The target is a cupin domain protein, a member of a family built around a small beta barrel. Its binding site combines strand residues, including lysines and a tyrosine, with neighbouring loops and a helical tryptophan.

Target sequence: MEKIKKQNNFCDIQNKKNLSKNKIIRFKNNQWNTIKSIPYKDKSGNWALIERFPLIASNAIKFEVRYFEIAQGGCSSLEYHKHAHVVICLKGKGKIRLGNKYKVLKYLDIAYIAPNEIHQLLNPYKEPFGFLCIVDKERDKPVEIKD

The starting design is a 94-residue minibinder: MKKLFDMLSDLDDDVDRSVAEMKEFKKYFLKYMKKYGKGVDLKKLKKMSASQLYALLGLIYNAIVEKEKNGGDYTEDDFFKELDKLLKEREKKQ

Co-folded model of the target and the binder:
């Protein structure tokens, strides 16, 4: 019902307020223990198997830092948008579609997804695929494409 | 079984692929499943994008590799059962 707003909205609001002061987000036991993950849903429903960790968002900065984790067999939506991504692999490995090519993104590889480039991330491998995603705070909505 | 596993072996490599190559893989896989697939809903497979299928098959292939490492046998019937199970689970979540 409308009274129970989604965790996403609450976390986003609290995250923005709390980052007016110095903060350390600890990585412990192979995870961001103090950040509550949010299931990521695209237009294709639950095909994605993605959890989002909203790490850093603040009125003091012009970008957001988020961590996403794609479970084995997961696949993000195919999309494009005007804002760019910087993607940094921090766990496992995965495949990233950039335009017409699928490329492997391994630990500490950095992908720059240029404006309006068609992209998608997927995990055909056995380990969770985790990455930081850095984007503009003020950004356009993605356009989802049928594969 | 050898032909199916040969087809799937690319799922465990780190080689860059084109979108065209991924779409050709899907066409070939669907042809195989039409001829040999048992108990698998071909309509559901056909609706999947090439990338969705690739990720799903990677999941199954890695399960096969893990079972064989642990001394288990994995048959084509096991593959079809696992694929059917995963397709039904994805349908439930829609």
């Amino acid at each position: 019902m409308e009274k129970i707003k989604k965790q996403n909205n609450f976390c986003d609001i609290q995250n923005k307020k709390n980052l007016s002061k110095n903060k350390i987000i600890r990585f412990k036991n192979n995870q961001w223990n103090t950040i509550k993950s949010i299931p990521y849903k695209d237009k294709s429903g639950n095909w994605a198997l993605i959890e989002r960790f909203p790490l850093i968002a603040s009125n003091a900065i012009k970008f957001e830092v988020r961590y996403f984790e794609i479970a084995q067999g997961g696949c993000s939506s195919l999309e494009y948008h005007k804002h760019a991504h910087v993607v940094i692999c921090l766990k496992g490995k995965g495949k990233i579609r950039l335009g017409n090519k699928y490329k492997v993104l391994k630990y500490l590889d950095i992908a720059y997804i240029a404006p309006n480039e068609i992209h998608q991330l997927l995990n055909p491998y056995k380990e969770p695929f985790g990455f930081l995603c850095i984007v503009d705070k003020e950004r356009d909505k993605p356009v989802e494409i049928k594969d | 079984m050898k032909k199916l596993f040969d087809m799937l072996s690319d799922l465990d490599d780190d080689v860059d692929r084109s979108v065209a190559e991924m779409k050709e893989f899907k066409k070939y896989f669907l042809k195989y499943m039409k001829k040999y697939g048992k108990g698998v809903d071909l309509k559901k497979l056909k609706k999947m994008s090439a990338s969705q299928l690739y990720a799903l098959l990677g999941l199954i292939y890695n399960a096969i590799v893990e079972k064989e490492k642990n001394g288990g046998d994995y048959t084509e019937d096991d593959f079809f059962k696992e694929l059917d199970k995963l397709l039904k689970e994805r349908e439930k979540k829609q």

Every structure and binding outcome here is computed by a prediction model, not measured. Each variant is compared with the template, the best design so far, which at first is the starting design.

Q: What happens with N62->L/E66->K, both in binder helix 4?

A: The variant comes out far behind in the prediction, with no reliable placement on the target. In the template, N62 hydrogen-bonds to the backbone of target P124, and E66 forms a salt bridge with target K126. Leucine's side chain cannot hydrogen-bond, and lysine would face a like charge, so either edit could be responsible.

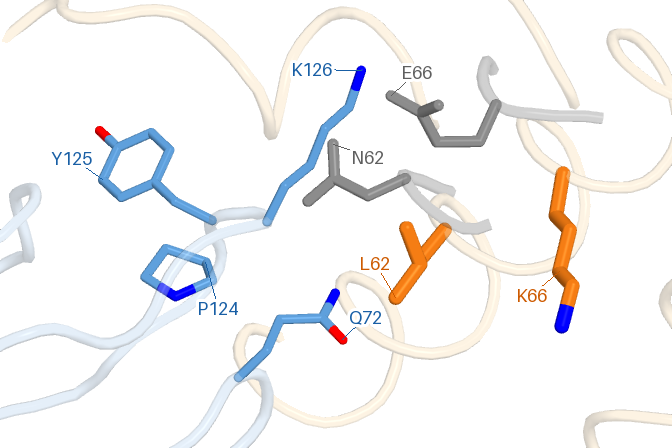
N62->L/E66->K near target Q72, P124, Y125 and K126, with old side chains gray, new ones orange and target residues blue. Dashes in these pictures mark polar contacts in a single prediction; the discussion ignores those that don't recur across predictions.

Q: How about V15->Q/R90->V, in the binder's first loop and helix 5?

A: The pair is predicted to impair binding. Q15 preserves the backbone hydrogen bond to target K95. V90 still rests on target W47 but lacks arginine's bond to the backbone of target G73, and binder N62 loses its bond to target P124. The shorter, nonpolar side chain at 90 is a plausible cause, though it is not tested alone.

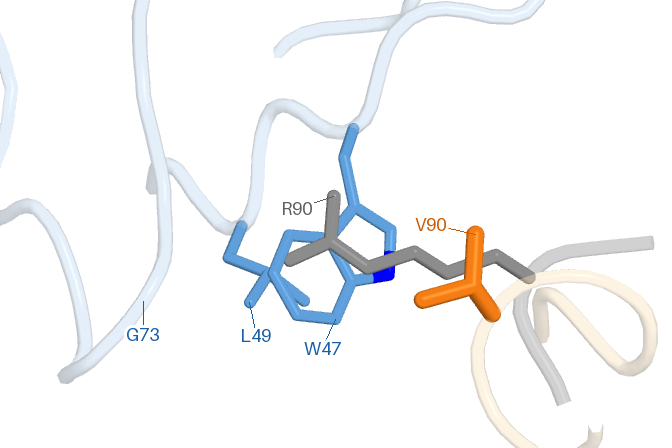
R90->V beside target W47, L49 and G73.

Q: What does V19->W do in helix 2?

A: It comes out ahead in the prediction and becomes the template. Valine lies against target R97, N100 and Y102. Tryptophan keeps the R97 contact and the backbone bond to N100, while reaching target L78 and D147. The larger ring may cover more surface, although contacts around binder D13 and D14 also rearrange.

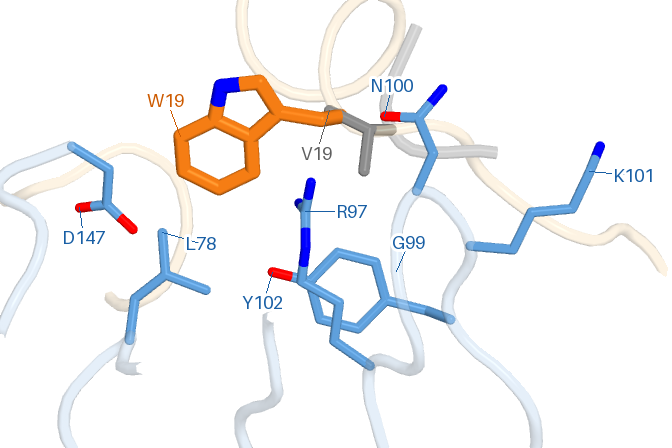
V19->W among target L78, R97, N100, Y102 and D147.

Q: And L56->N, in helix 4?

A: The prediction is essentially level, so the template stays. Leucine only grazes target G73, whereas asparagine hydrogen-bonds to its backbone and also meets target W47. An added bond need not bring a gain, perhaps because a polar group must give up water to form it.

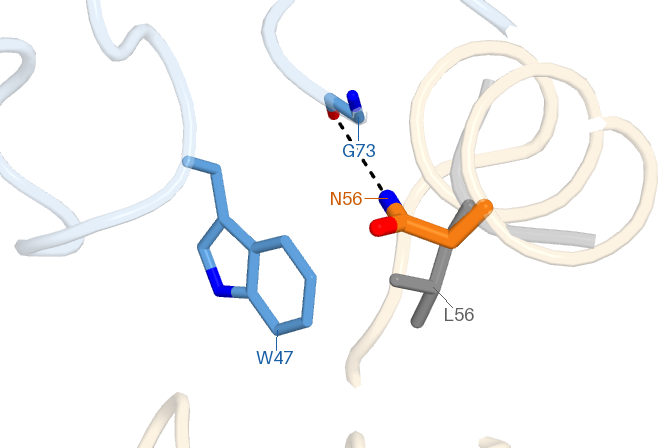
L56->N next to target W47 and G73.

Q: What follows from S51->V/L56->M in the same helix?

A: Binding is predicted to be severely impaired, and no dependable pose emerges. Binder S51 hydrogen-bonds to target Y102, Q120 and D147 in the template, and valine has no hydroxyl to continue that network. Since position 56 is peripheral and accepts asparagine, suspicion falls on S51->V, but methionine is not cleared.

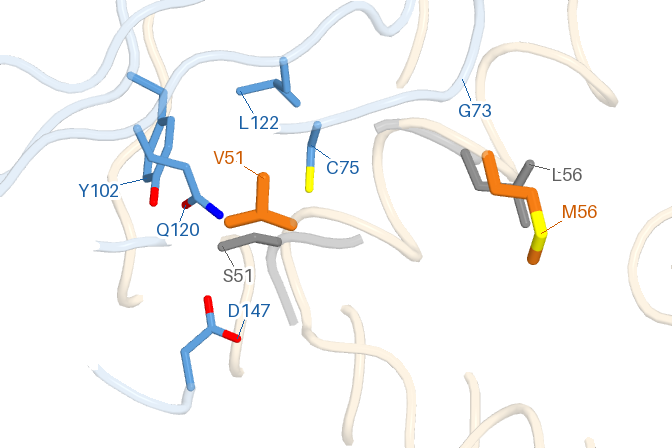
S51->V/L56->M with target G73, Y102, Q120 and D147.

Q: How does the first loop respond to D16->W?

A: This variant falls behind in the prediction. Aspartate touches target K101 and makes a salt bridge with target K103; tryptophan retains only the K101 contact. Binder W19 also loses its backbone bond to target N100. An acid probably suits these lysines better than a bulky neutral ring does.

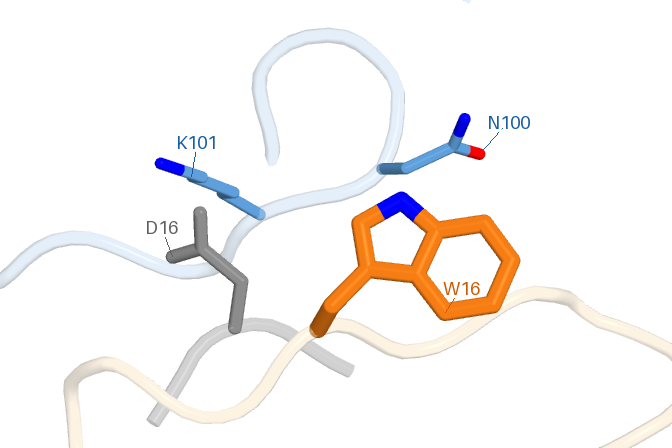
D16->W near target N100 and K101, with the old binder laid onto the new pose.

Q: What about R17->M/N62->D, in the first loop and helix 4?

A: Together they are predicted to impair binding greatly. The backbone pairing between binder R17 and target Y102 disappears, leaving methionine barely in contact. N62 bonds to target P124 and leans on target Y125, but aspartate only skims them, perhaps because it cannot donate a hydrogen bond to a backbone carbonyl. With both regions loosened, the blame cannot be divided.

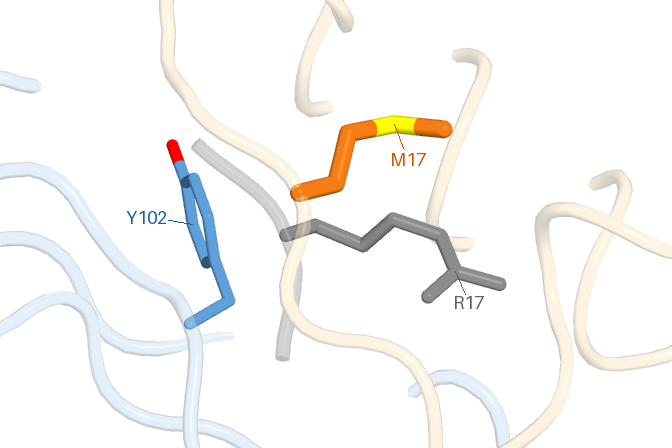
R17->M beside target Y102.

Q: Where does S49->Q/R90->E land, with edits in the loop before helix 4 and in helix 5?

A: It lands behind the template in the prediction. Q49 trades serine's hydrogen bond to target D147 for bonds to target Q120 and the backbone of target I145. E90 touches target W47 but loses arginine's bond to the backbone of target G73. Glutamate, too, is no donor, which may matter more than the new bonds at 49.

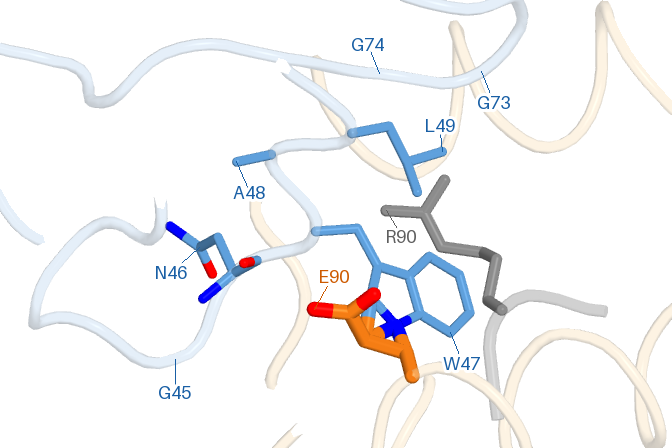
R90->E near target N46, W47, L49 and G73.

Q: What comes of the loop edits R17->E/S49->P?

A: The prediction puts this variant far behind. E17 no longer pairs with the backbone of target Y102, and P49 touches target D147 without serine's hydrogen bond. Binder D16 also loses its salt bridge to target K103. Either edit might disturb the local backbone, particularly proline with its rigid ring.

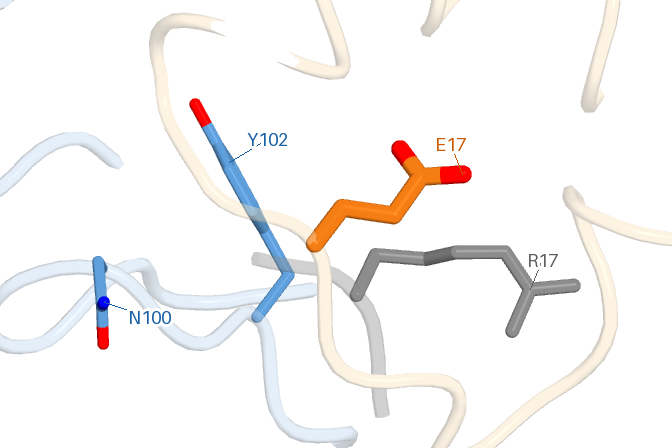
R17->E beside target N100 and Y102.

Q: And the neighbouring edits D16->E/R17->Y?

A: Predicted binding is about unchanged, and neither edit is kept. E16 gives up the salt bridge but still lies against target K103, and it makes a backbone bond to target K101. Y17 preserves the pairing with target Y102, suggesting that this pairing matters more than arginine's charge. Binder S51 loses its bond to target Y102 at no evident cost.

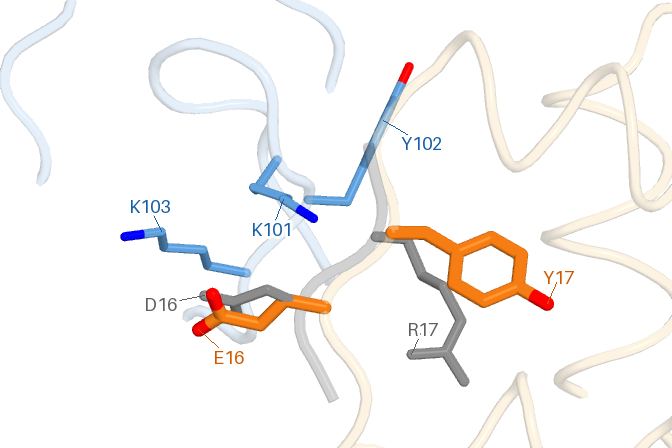
D16->E/R17->Y along target K101, Y102 and K103.

Q: What is the effect of L11->V/N62->H, in helices 1 and 4?

A: The pair is predicted to improve binding, and both edits enter the template. L11 hardly reaches target K95, whereas V11 sits against target P124 and makes backbone bonds to target K95 and Y125. Histidine, which can donate a hydrogen bond, retains asparagine's contacts with target P124 and Y125. The smaller valine may let the backbone approach more closely, but neither edit is isolated.

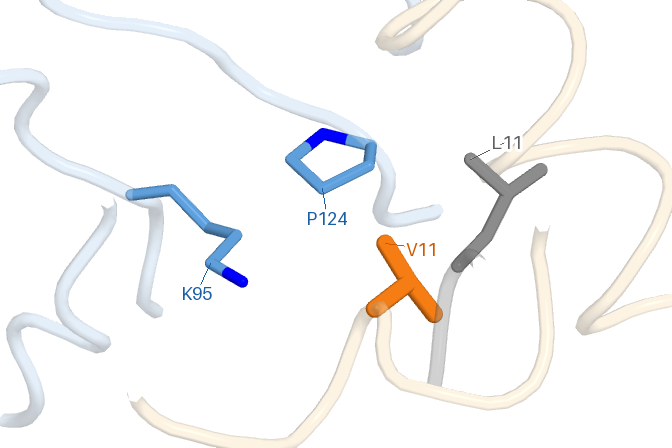
L11->V near target K95 and P124.

Q: What happens with D13->F/Q94->Y, in the first loop and at the binder's C terminus?

A: The variant comes out well behind in the prediction, a large setback. Y94 settles against target G45 and N46, where glutamine makes little contact. F13, however, loses aspartate's backbone bond to target K95, and binder V11 loses its hold on target K95, P124 and Y125. The bulky ring may be pushing this stretch away.

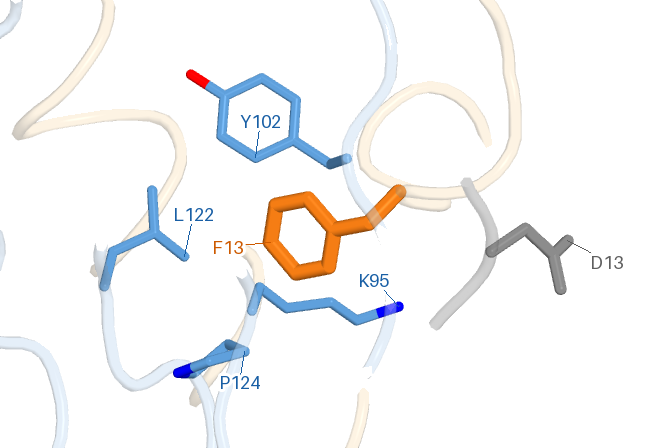
D13->F near target K95, Y102, L122 and P124, with the old binder laid onto the new pose.

Q: How do M22->L/A50->V fare, in helices 2 and 4?

A: They are predicted to impair binding. Leucine rests on target Y102 as methionine does, and valine meets target D147 more fully than alanine. Meanwhile, binder W19 leaves target I118 and I145, and binder S51 loses a hydrogen bond to target R97. The branched side chains may shift their neighbours, though the direct contacts do not explain the decline.

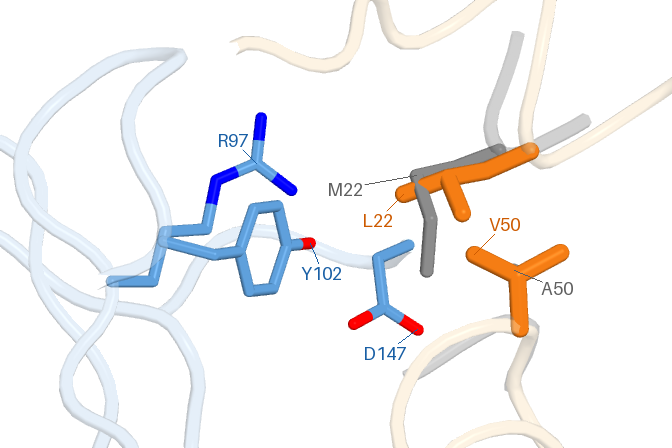
M22->L/A50->V with target R97, Y102 and D147.

Q: What about D13->S/W19->V, which restores the original residue at 19?

A: This comes out ahead in the prediction and becomes the template. S13 keeps the backbone bond to target K95, and binder D10 gains one as V11 loses its own. V19 gives up tryptophan's contacts with target L78, I118 and I145, returning to target R97 and backbone pairing with target N100. Tryptophan's earlier advantage may depend on its surroundings, or serine may outweigh its loss.

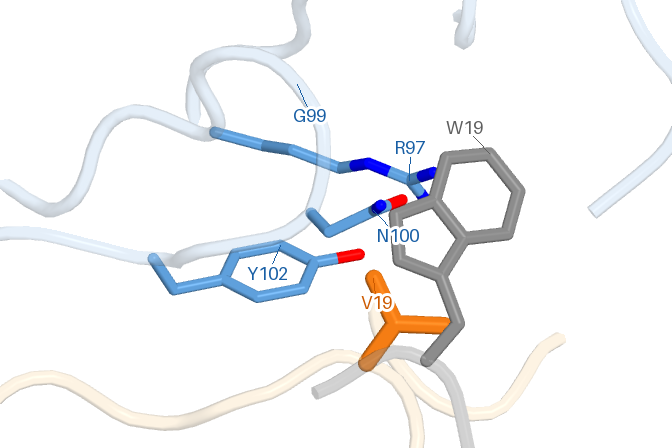
W19->V among target R97, G99, N100 and Y102, with the old binder laid onto the new pose.

Q: What does S18->T/Q52->M do, in the first loop and helix 4?

A: The prediction places it behind the template. Position 18 has little contact with the target either way. Glutamine at 52 touches target W47 and C75, while methionine keeps only C75. Farther off, binder D10 loses its bond to target K95, and binder V11 its contact with target P124 and backbone bond to target Y125. Which edit drives this is unclear.

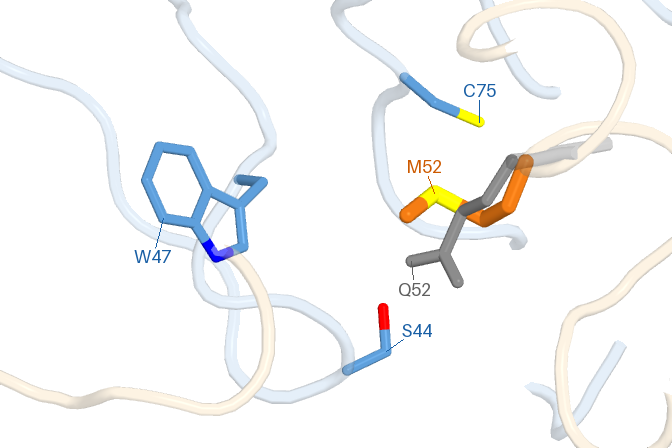
Q52->M near target S44, W47 and C75.

Q: And R17->Y/R90->K, in the first loop and helix 5?

A: Binding is predicted to be impaired. Y17 again preserves the backbone pairing with target Y102. K90 stays on target W47 and makes a backbone bond to target N46, but loses arginine's contact with target L49 and its bond to the backbone of target Q72. Those same D10 and V11 contacts vanish too. Since tyrosine was tolerated earlier, lysine is the likelier cause; charge alone may not replace arginine's broad guanidinium group.

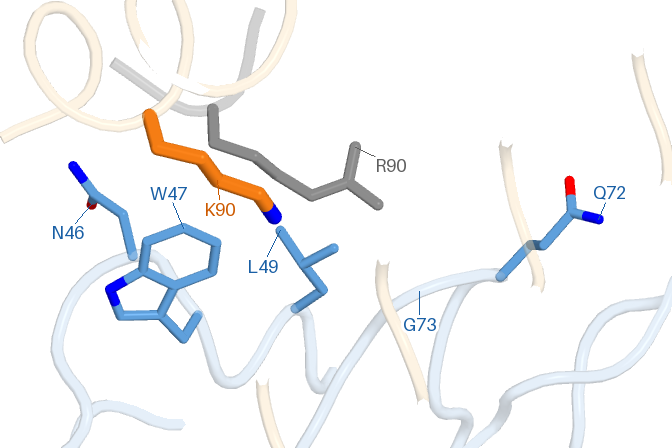
R17->Y/R90->K's position 90 edit among target N46, W47, L49, Q72 and G73.

The best design overall carries L11->V/D13->S/N62->H, with valine back at 19. It comes out far ahead of the start in the prediction, with a confidently modelled interface.

Final sequence: MKKLFDMLSDVDSDVDRSVAEMKEFKKYFLKYMKKYGKGVDLKKLKKMSASQLYALLGLIYHAIVEKEKNGGDYTEDDFFKELDKLLKEREKKQ

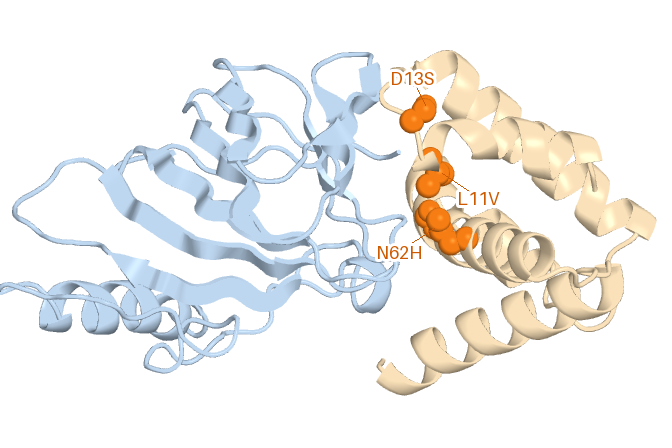
The final complex, with the target pale blue, the binder pale orange and side chains that differ from the start as orange spheres.

What does this target want from a binder? The predictions favor a backbone that lies close along the site, with binder 10 and 13 bonding to target K95, 11 to Y125, 17 to Y102 and 19 to N100. Modest side chains such as V11 and S13 fit there, with acids at 14 and 16 facing target K106 and K103. Position 19 accommodates valine or tryptophan.

In helix 4, they favor a small hydroxyl at 51 for target Q120 and D147, and glutamine at 52 beside target W47 and C75. Binder Y54, A55 and L59 supply packing across target L122, P124 and the loop at Q72 and G73. Asparagine or histidine suits 62, beside target Y125. In helix 5, arginine is preferred at 90, where it can both cover target W47 and bond to the nearby backbone.

The predictions argue against tryptophan at 16. Less certainly, because these edits come in pairs, they discourage phenylalanine at 13, methionine or glutamate at 17, proline at 49, valine at 51, leucine or aspartate at 62, lysine at 66 and replacing R90.